Researcher: The target is an anti-sigma factor antagonist from Pseudonocardiaceae: MELVITADRSDDAVIVRAKGEVDLGTVAQLTSALDAACDEASPPLAVVADLGGVTFLASSGLSALVRAHERCEDAGTPLRVIVGNRAVLRGFEVTGLDKLLDIREGE

The starting binder is a nanobody: EVQLVESGGGLVQPGGSLRLSCAASGFNIQFFKISWVRQAPGKGLEWIGRIETDGSTNYNPSLKSLVTISRDNSKNTLYLQMNSLRAEDTATYYCATTVLNRGTGRKDYWGQGTTVTVSS

Co-folded model of the target and the binder:
Amino acid sequence: MELVITADRSDDAVIVRAKGEVDLGTVAQLTSALDAACDEASPPLAVVADLGGVTFLASSGLSALVRAHERCEDAGTPLRVIVGNRAVLRGFEVTGLDKLLDIREGE
Amino acid sequence: EVQLVESGGGLVQPGGSLRLSCAASGFNIQFFKISWVRQAPGKGLEWIGRIETDGSTNYNPSLKSLVTISRDNSKNTLYLQMNSLRAEDTATYYCATTVLNRGTGRKDYWGQGTTVTVSS
């Protein structure tokens, strides 16, 4: 399944939007986009990982978000993660990452 | 719920080796920084080392040559290998992790500990 990544910028955040499935075959695109977003964001900008269009998030995708979290903590920038469905949210919950990451549900 | 349970402690002779285990439940250890810490009787906590999320390790410099931290993600278990044990290594050994609590900030999770006694 394909993954589409787009980048955007608001007054308050650098935004990475993902649509599709994140697995070993696609995760490099997400990692690269999150790295670029973390490099571009300087305080007071936040990084937003918008996974609202993500229908499947494998453990490789969870690792990419942990990497982004660590980079953002090192830079002093907030990271927010937006999820668009219950199955993806459940993946964060069963791994305990909902306790580490700032996860919000989209509309 | 997050739980950490240490095991593998016991009585060991000076110069011996011992491998401790830290079984985790309620979270997947591959995504968290997890430390080994010890407390000798009547003393404060001493940090031993930590495994990072990428699998690399950082150690207390005074203990680096004596310990090795490893993990098995398929068993959700962290290990501490200790070699060349001496009487001063007698302590209760804990694994611990820090998790950000969205409502109250950071929260530290600790196991109950496992006791190692090094004695002739």
């Amino acid at each position: 399944m394909e993954l589409v990544i787009t980048a955007d910028r608001s007054d308050d955040a650098v935004i990475v939007r993902a649509k599709g499935e994140v697995d070993l075959g696609t995760v490099a695109q997400l990692t690269s986009a999150l790295d670029a977003a973390c490099d571009e964001a300087s305080p007071p900008l936040a990084v937003v990982a918008d996974l609202g269009g993500v229908t499947f998030l494998a453990s490789s995708g969870l690792s990419a978000l942990v990497r982004a979290h660590e980079r953002c903590e090192d830079a002093g920038t907030p990271l927010r993660v937006i999820v668009g469905n219950r199955a993806v949210l459940r993946g964060f919950e069963v791994t305990g990452l909902d306790k580490l990451l700032d996860i919000r549900e989209g509309e | 719920e997050v739980q950490l349970v240490e095991s593998g402690g016991g009585l060991v002779q000076p110069g011996g080796s011992l491998r401790l285990s830290c079984a985790a439940s309620g979270f997947n250890i591959q995504f968290f920084k997890i430390s080994w810490v010890r407390q000798a009787p009547g003393k404060g906590l001493e940090w031993i080392g930590r495994i990072e999320t990428d699998g690399s390790t950082n150690y207390n410099p005074s203990l680096k040559s004596l310990v090795t931290i490893s993990r098995d993600n398929s068993k959700n278990t962290l290990y501490l290998q200790m070699n060349s044990l001496r009487a001063e290594d007698t302590a209760t050994y804990y694994c611990a992790t820090t998790v950000l609590n969205r409502g109250t900030g950071r929260k530290d999770y600790w196991g109950q500990g496992t006791t190692v006694t090094v004695s002739s």

Where do they meet?

Modeller: The site spans the target's helical residues from S59 to E73 and the stretch from V94 to R104. Binder F31 and F32 cover a largely hydrophobic patch around target L97, with charged residues nearby. Numbering is sequential along each chain, without an antibody scheme. All structures and shifts in binding here are computed, and none has been checked by experiment.

Researcher: What does F31Y+T53G do to the binder?

Modeller: F31, in CDR1, lies against target L62, S63, V66, T95 and L97. T53, in CDR2, touches target V66 and hydrogen-bonds to E70. Predicted affinity falls, and the variant cannot be placed reliably. Adding a hydroxyl on a greasy patch or removing threonine's hydrogen bond could each be responsible.

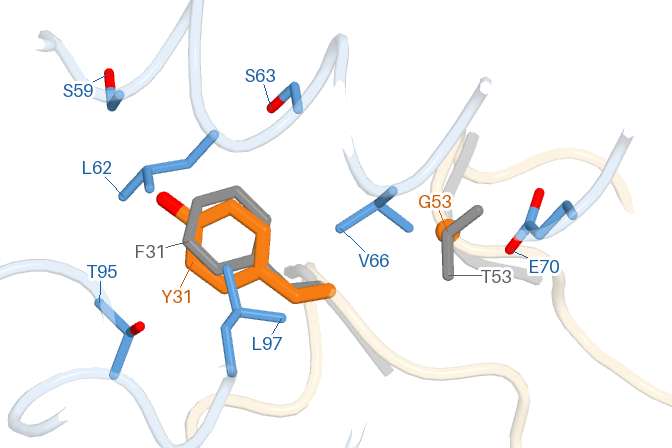
F31Y+T53G near target L62, V66, E70 and L97, with old side chains gray, new ones orange and target residues blue. Dashes in these pictures mark polar contacts in a single prediction; a bond that most other predictions lack is treated as absent in the text.

Researcher: And F32H+R102K?

Modeller: F32 rests on target G96 and L97, while R102, in CDR3, has no consistent partner. The variant is much less likely to bind, by the model, and its position is uncertain. Polar histidine may suit that patch poorly, though the changes are not separated.

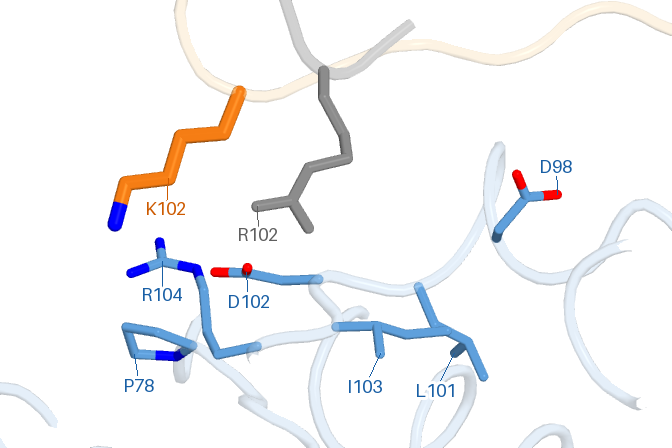
R102K overlaid on the earlier pose, near target P78, D102 and R104.

Researcher: What about F27D?

Modeller: F27, in CDR1, only grazes target T95 and G96. Predicted affinity falls sharply, with no dependable arrangement of the complex. Such light contacts don't explain the loss; the ring may support the loop in a way a charged group cannot.

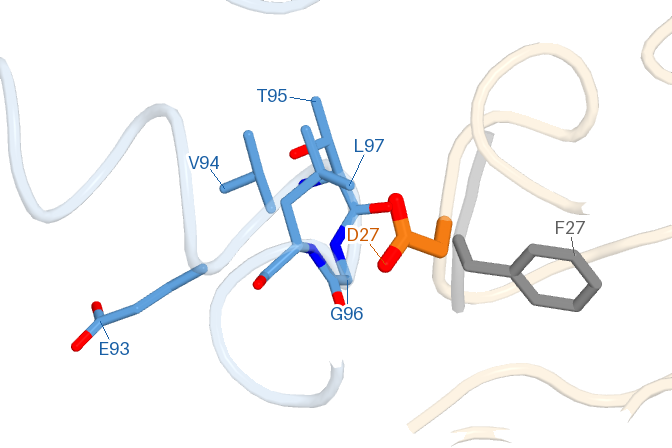
F27D overlaid on the earlier pose, near target T95 and G96.

Researcher: How does F31I+F32Y fare?

Modeller: These two rings cover the hydrophobic patch, both touching target L97. By the model, binding becomes far less likely, and the new contacts are unclear. Isoleucine may cover too little surface, or tyrosine's hydroxyl may fit badly.

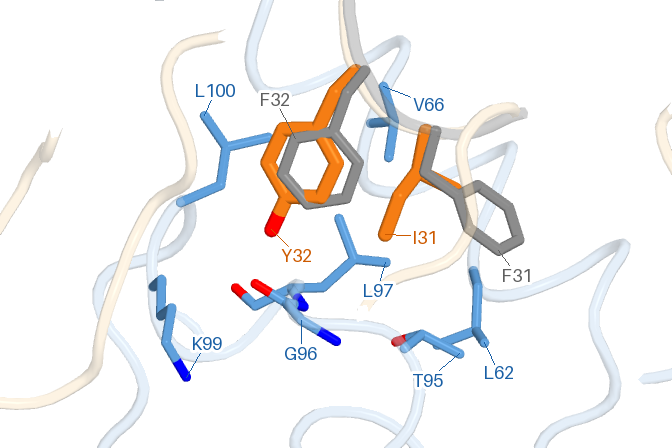
F31I+F32Y overlaid on the earlier pose, near target L62, V66, G96 and L97.

Researcher: What happens with F27R?

Modeller: This replaces the ring skimming target T95 and G96 with a positive side chain. Predicted affinity falls steeply, and no trustworthy placement emerges. With both charges disfavored, the position probably needs hydrophobic character.

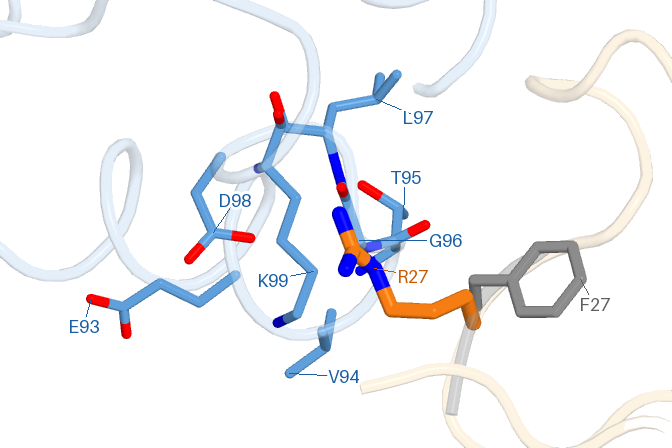
F27R overlaid on the earlier pose, near target E93, T95 and G96.

Researcher: And N28P?

Modeller: N28, in CDR1, sits against target T95, and their backbones share a hydrogen bond. The variant is less likely to bind, by the model, and its geometry is unresolved. Proline lacks an amide hydrogen and restricts the backbone, so it may disrupt that pairing.

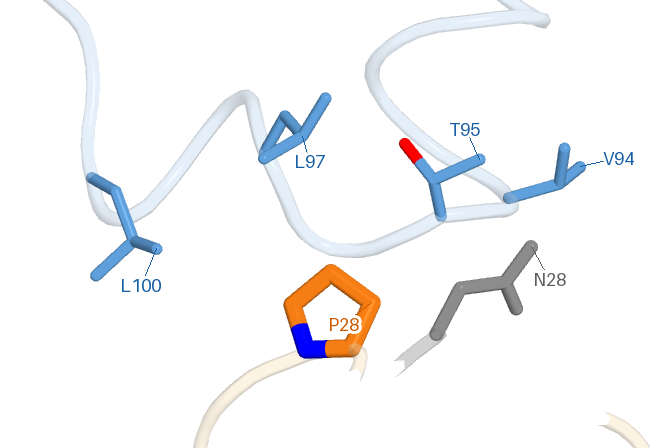
N28P beside target V94 and T95.

Researcher: What about N28F+L100H?

Modeller: N28 pairs with target T95, while binder L100, in CDR3, brushes the target's own L100. Predicted affinity rises, making this the running best. F28 keeps the backbone bond and lies against both V94 and T95 of the target; H100 lightly touches target H69, E73 and L100. The ring's extra nonpolar contact plausibly helps, but neither change is isolated.

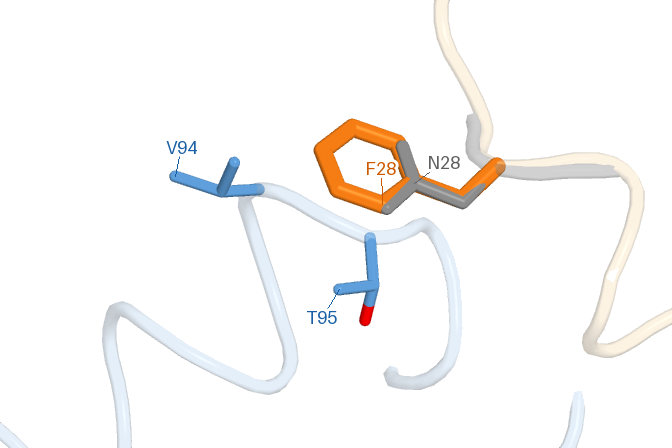
N28F beside target V94 and T95.

Researcher: From there, what does F28T+N101T do?

Modeller: F28 covers target V94 and T95, and N101, in CDR3, grazes target L100 and L101. Predicted affinity falls. T28 retains the backbone bond but loses target V94, while binder T101 brushes target K99 and binder V99 settles against it. The smaller side chain at 28 may account for the cost.

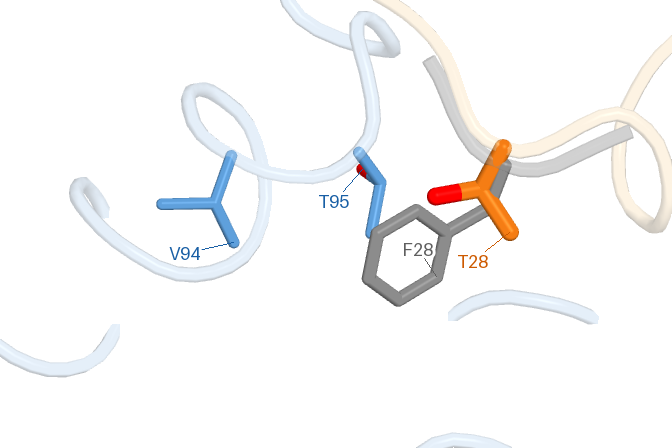
F28T beside target V94 and T95.

Researcher: And Y109W?

Modeller: Y109, in CDR3, only just reaches target K99. The variant is more likely to bind, by the model, and becomes the running best. W109 rests against that lysine, probably because its broader ring covers more of the hydrocarbon stem. Binder F32 also gains contact with target L100, and binder N101 with target H69.

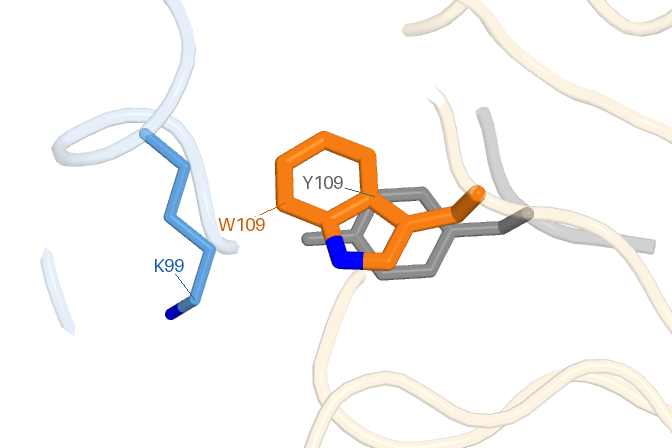
Y109W beside target K99.

Researcher: How does F31Y+H100D compare?

Modeller: F31 occupies the hydrophobic patch. In the running best, H100 hydrogen-bonds to target E73 and, through its backbone, to target H69. Predicted affinity falls sharply. Y31 loses target S63, and D100 puts a negative charge beside target E73. Binder N101 also leaves H69, and binder R102 loses a backbone bond to E73. Repulsion is a plausible cause, though tyrosine may contribute.

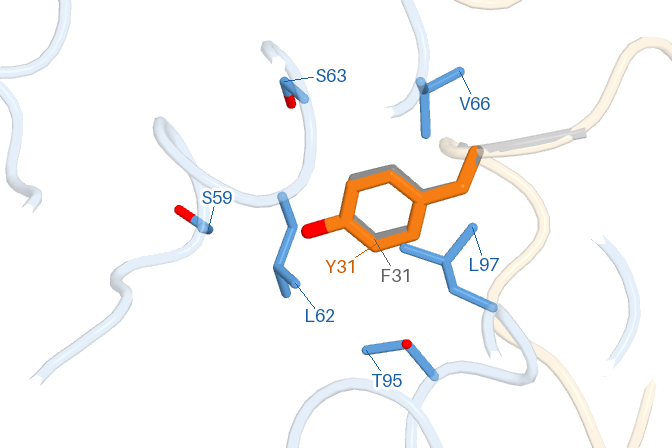
F31Y among target L62, S63, V66, T95 and L97.

Researcher: What about F28L+K33S?

Modeller: F28 contacts target V94 and T95, while K33, in CDR1, skims target E70. The model makes binding much less likely. L28 keeps target T95 but loses V94, and S33 has no stable partner. Binder F31 loses target V66, binder T53 its bond to E70, and binder W109 its contact with K99. Shrinking the ring and removing a positive charge near glutamate may together loosen the wider interface.

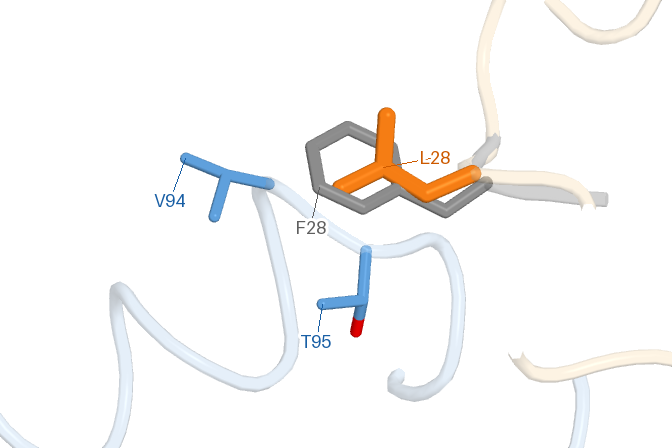
F28L beside target V94 and T95.

Researcher: And R102N?

Modeller: R102 now hydrogen-bonds with target E73 and leans on G76. Predicted affinity falls by a large margin. N102 touches target D102 instead, and binder H100 and N101 lose their hold around target H69 and E73. Arginine's reach and charge probably anchor CDR3 at this acidic edge.

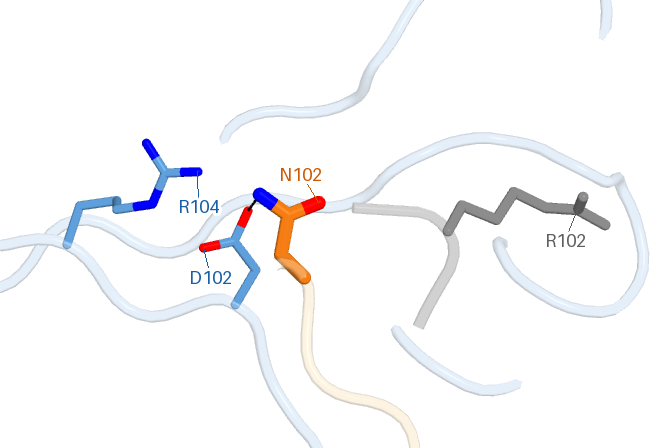
R102N near target D102 and R104, with the old binder overlaid on the new pose.

Researcher: What does F28L+G103R give?

Modeller: F28 lies on target V94 and T95; G103, in CDR3, scarcely meets target D102. Predicted affinity is essentially unchanged, so the running best stays. L28 again loses target V94. R103 forms a salt bridge with target D102 and a hydrogen bond to the backbone of I103, though it approaches the target's positive R104. Binder K33 gains target E70, and binder N101 shifts from target H69 to K99 and L100. Gains and losses may cancel.

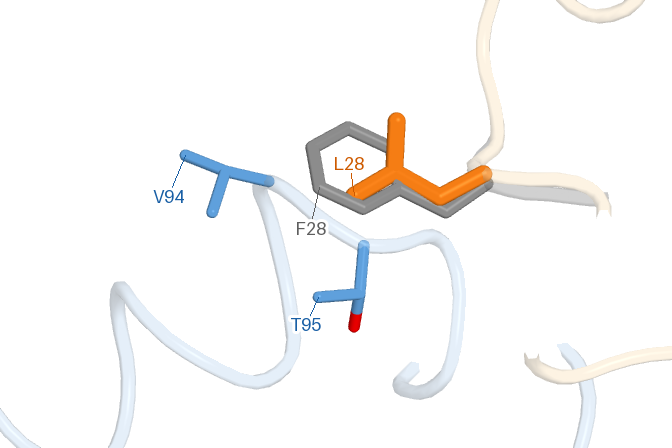
F28L beside target V94 and T95.

Researcher: How about F28T+H100L?

Modeller: F28 covers target V94 and T95, and H100 bonds to target H69 and E73. This variant is far less likely to bind, by the model. T28 holds only target T95, and the restored leucine merely brushes target K99 and L100. Losing both nonpolar coverage and hydrogen bonds could explain it.

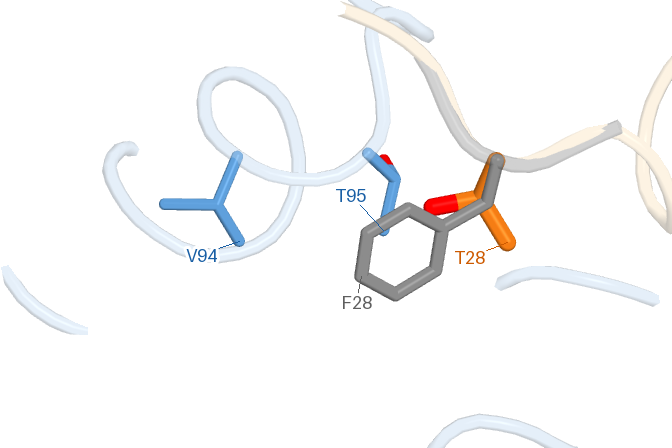
F28T beside target V94 and T95.

Researcher: And F27L+G103R?

Modeller: F27 grazes target T95 and G96, and G103 grazes target D102. Predicted affinity rises, giving a new running best. L27 keeps the same light contacts. R103 again bridges to target D102 and bonds to the I103 backbone, now lying against R104 despite their like charges. Binder N101 gains bonds to the backbone of target D98 and K99, and binder T53 gains packing with E70. Meanwhile binder H100 loses its hydrogen bonds and F32 leaves target L100. The arginine may pay off with F28 retained, but L27 could share the credit.

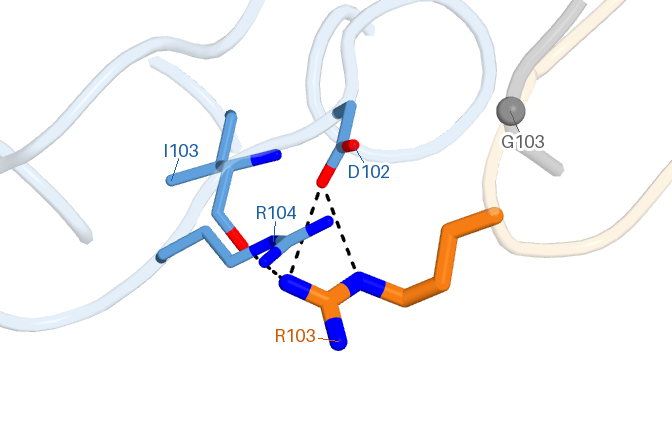
G103R near target D102, I103 and R104, with the old binder overlaid on the new pose.

Researcher: What about H100N?

Modeller: H100 now only skims target H69, E73 and L100. Predicted affinity holds about level, and the change is not kept. N100 brushes target H69 and L100, suggesting that histidine contributes little in this arrangement.

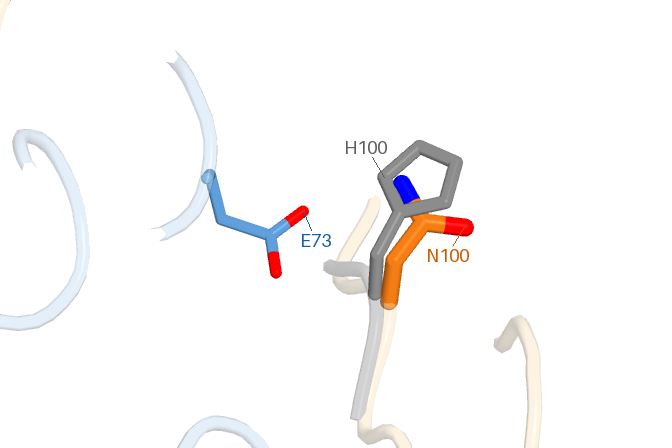
H100N beside target E73.

Researcher: Which design is best overall?

Modeller: It carries F27L+N28F+L100H+G103R+Y109W, with a confidently modelled interface and predicted affinity far above the start: EVQLVESGGGLVQPGGSLRLSCAASGLFIQFFKISWVRQAPGKGLEWIGRIETDGSTNYNPSLKSLVTISRDNSKNTLYLQMNSLRAEDTATYYCATTVHNRRTGRKDWWGQGTTVTVSS

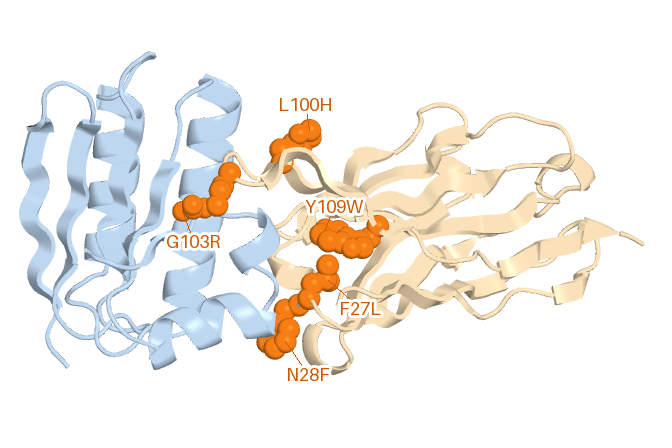
The final complex, with the target pale blue, the binder pale orange and side chains that differ from the start as orange spheres.

Researcher: What does this target want from a binder?

Modeller: The predictions favor phenylalanines at binder 28, 31 and 32 over the target patch formed by L62, V66 and V94 to L97, with the backbone bond to T95 preserved. Binder 27 does best hydrophobic, although it hardly meets the target.

Around that patch, they favor binder K33 and T53 beside target E70, arginines at binder 102 and 103 forming salt bridges with target E73 and D102 respectively, binder N101 bonding to the target backbone, and binder W109 against target K99.

They disfavor charge at binder 27, proline at 28 and asparagine at 102. Smaller side chains at 28, replacements for F31 or F32, and an acid at binder 100 also look unfavorable, though that evidence comes from paired changes.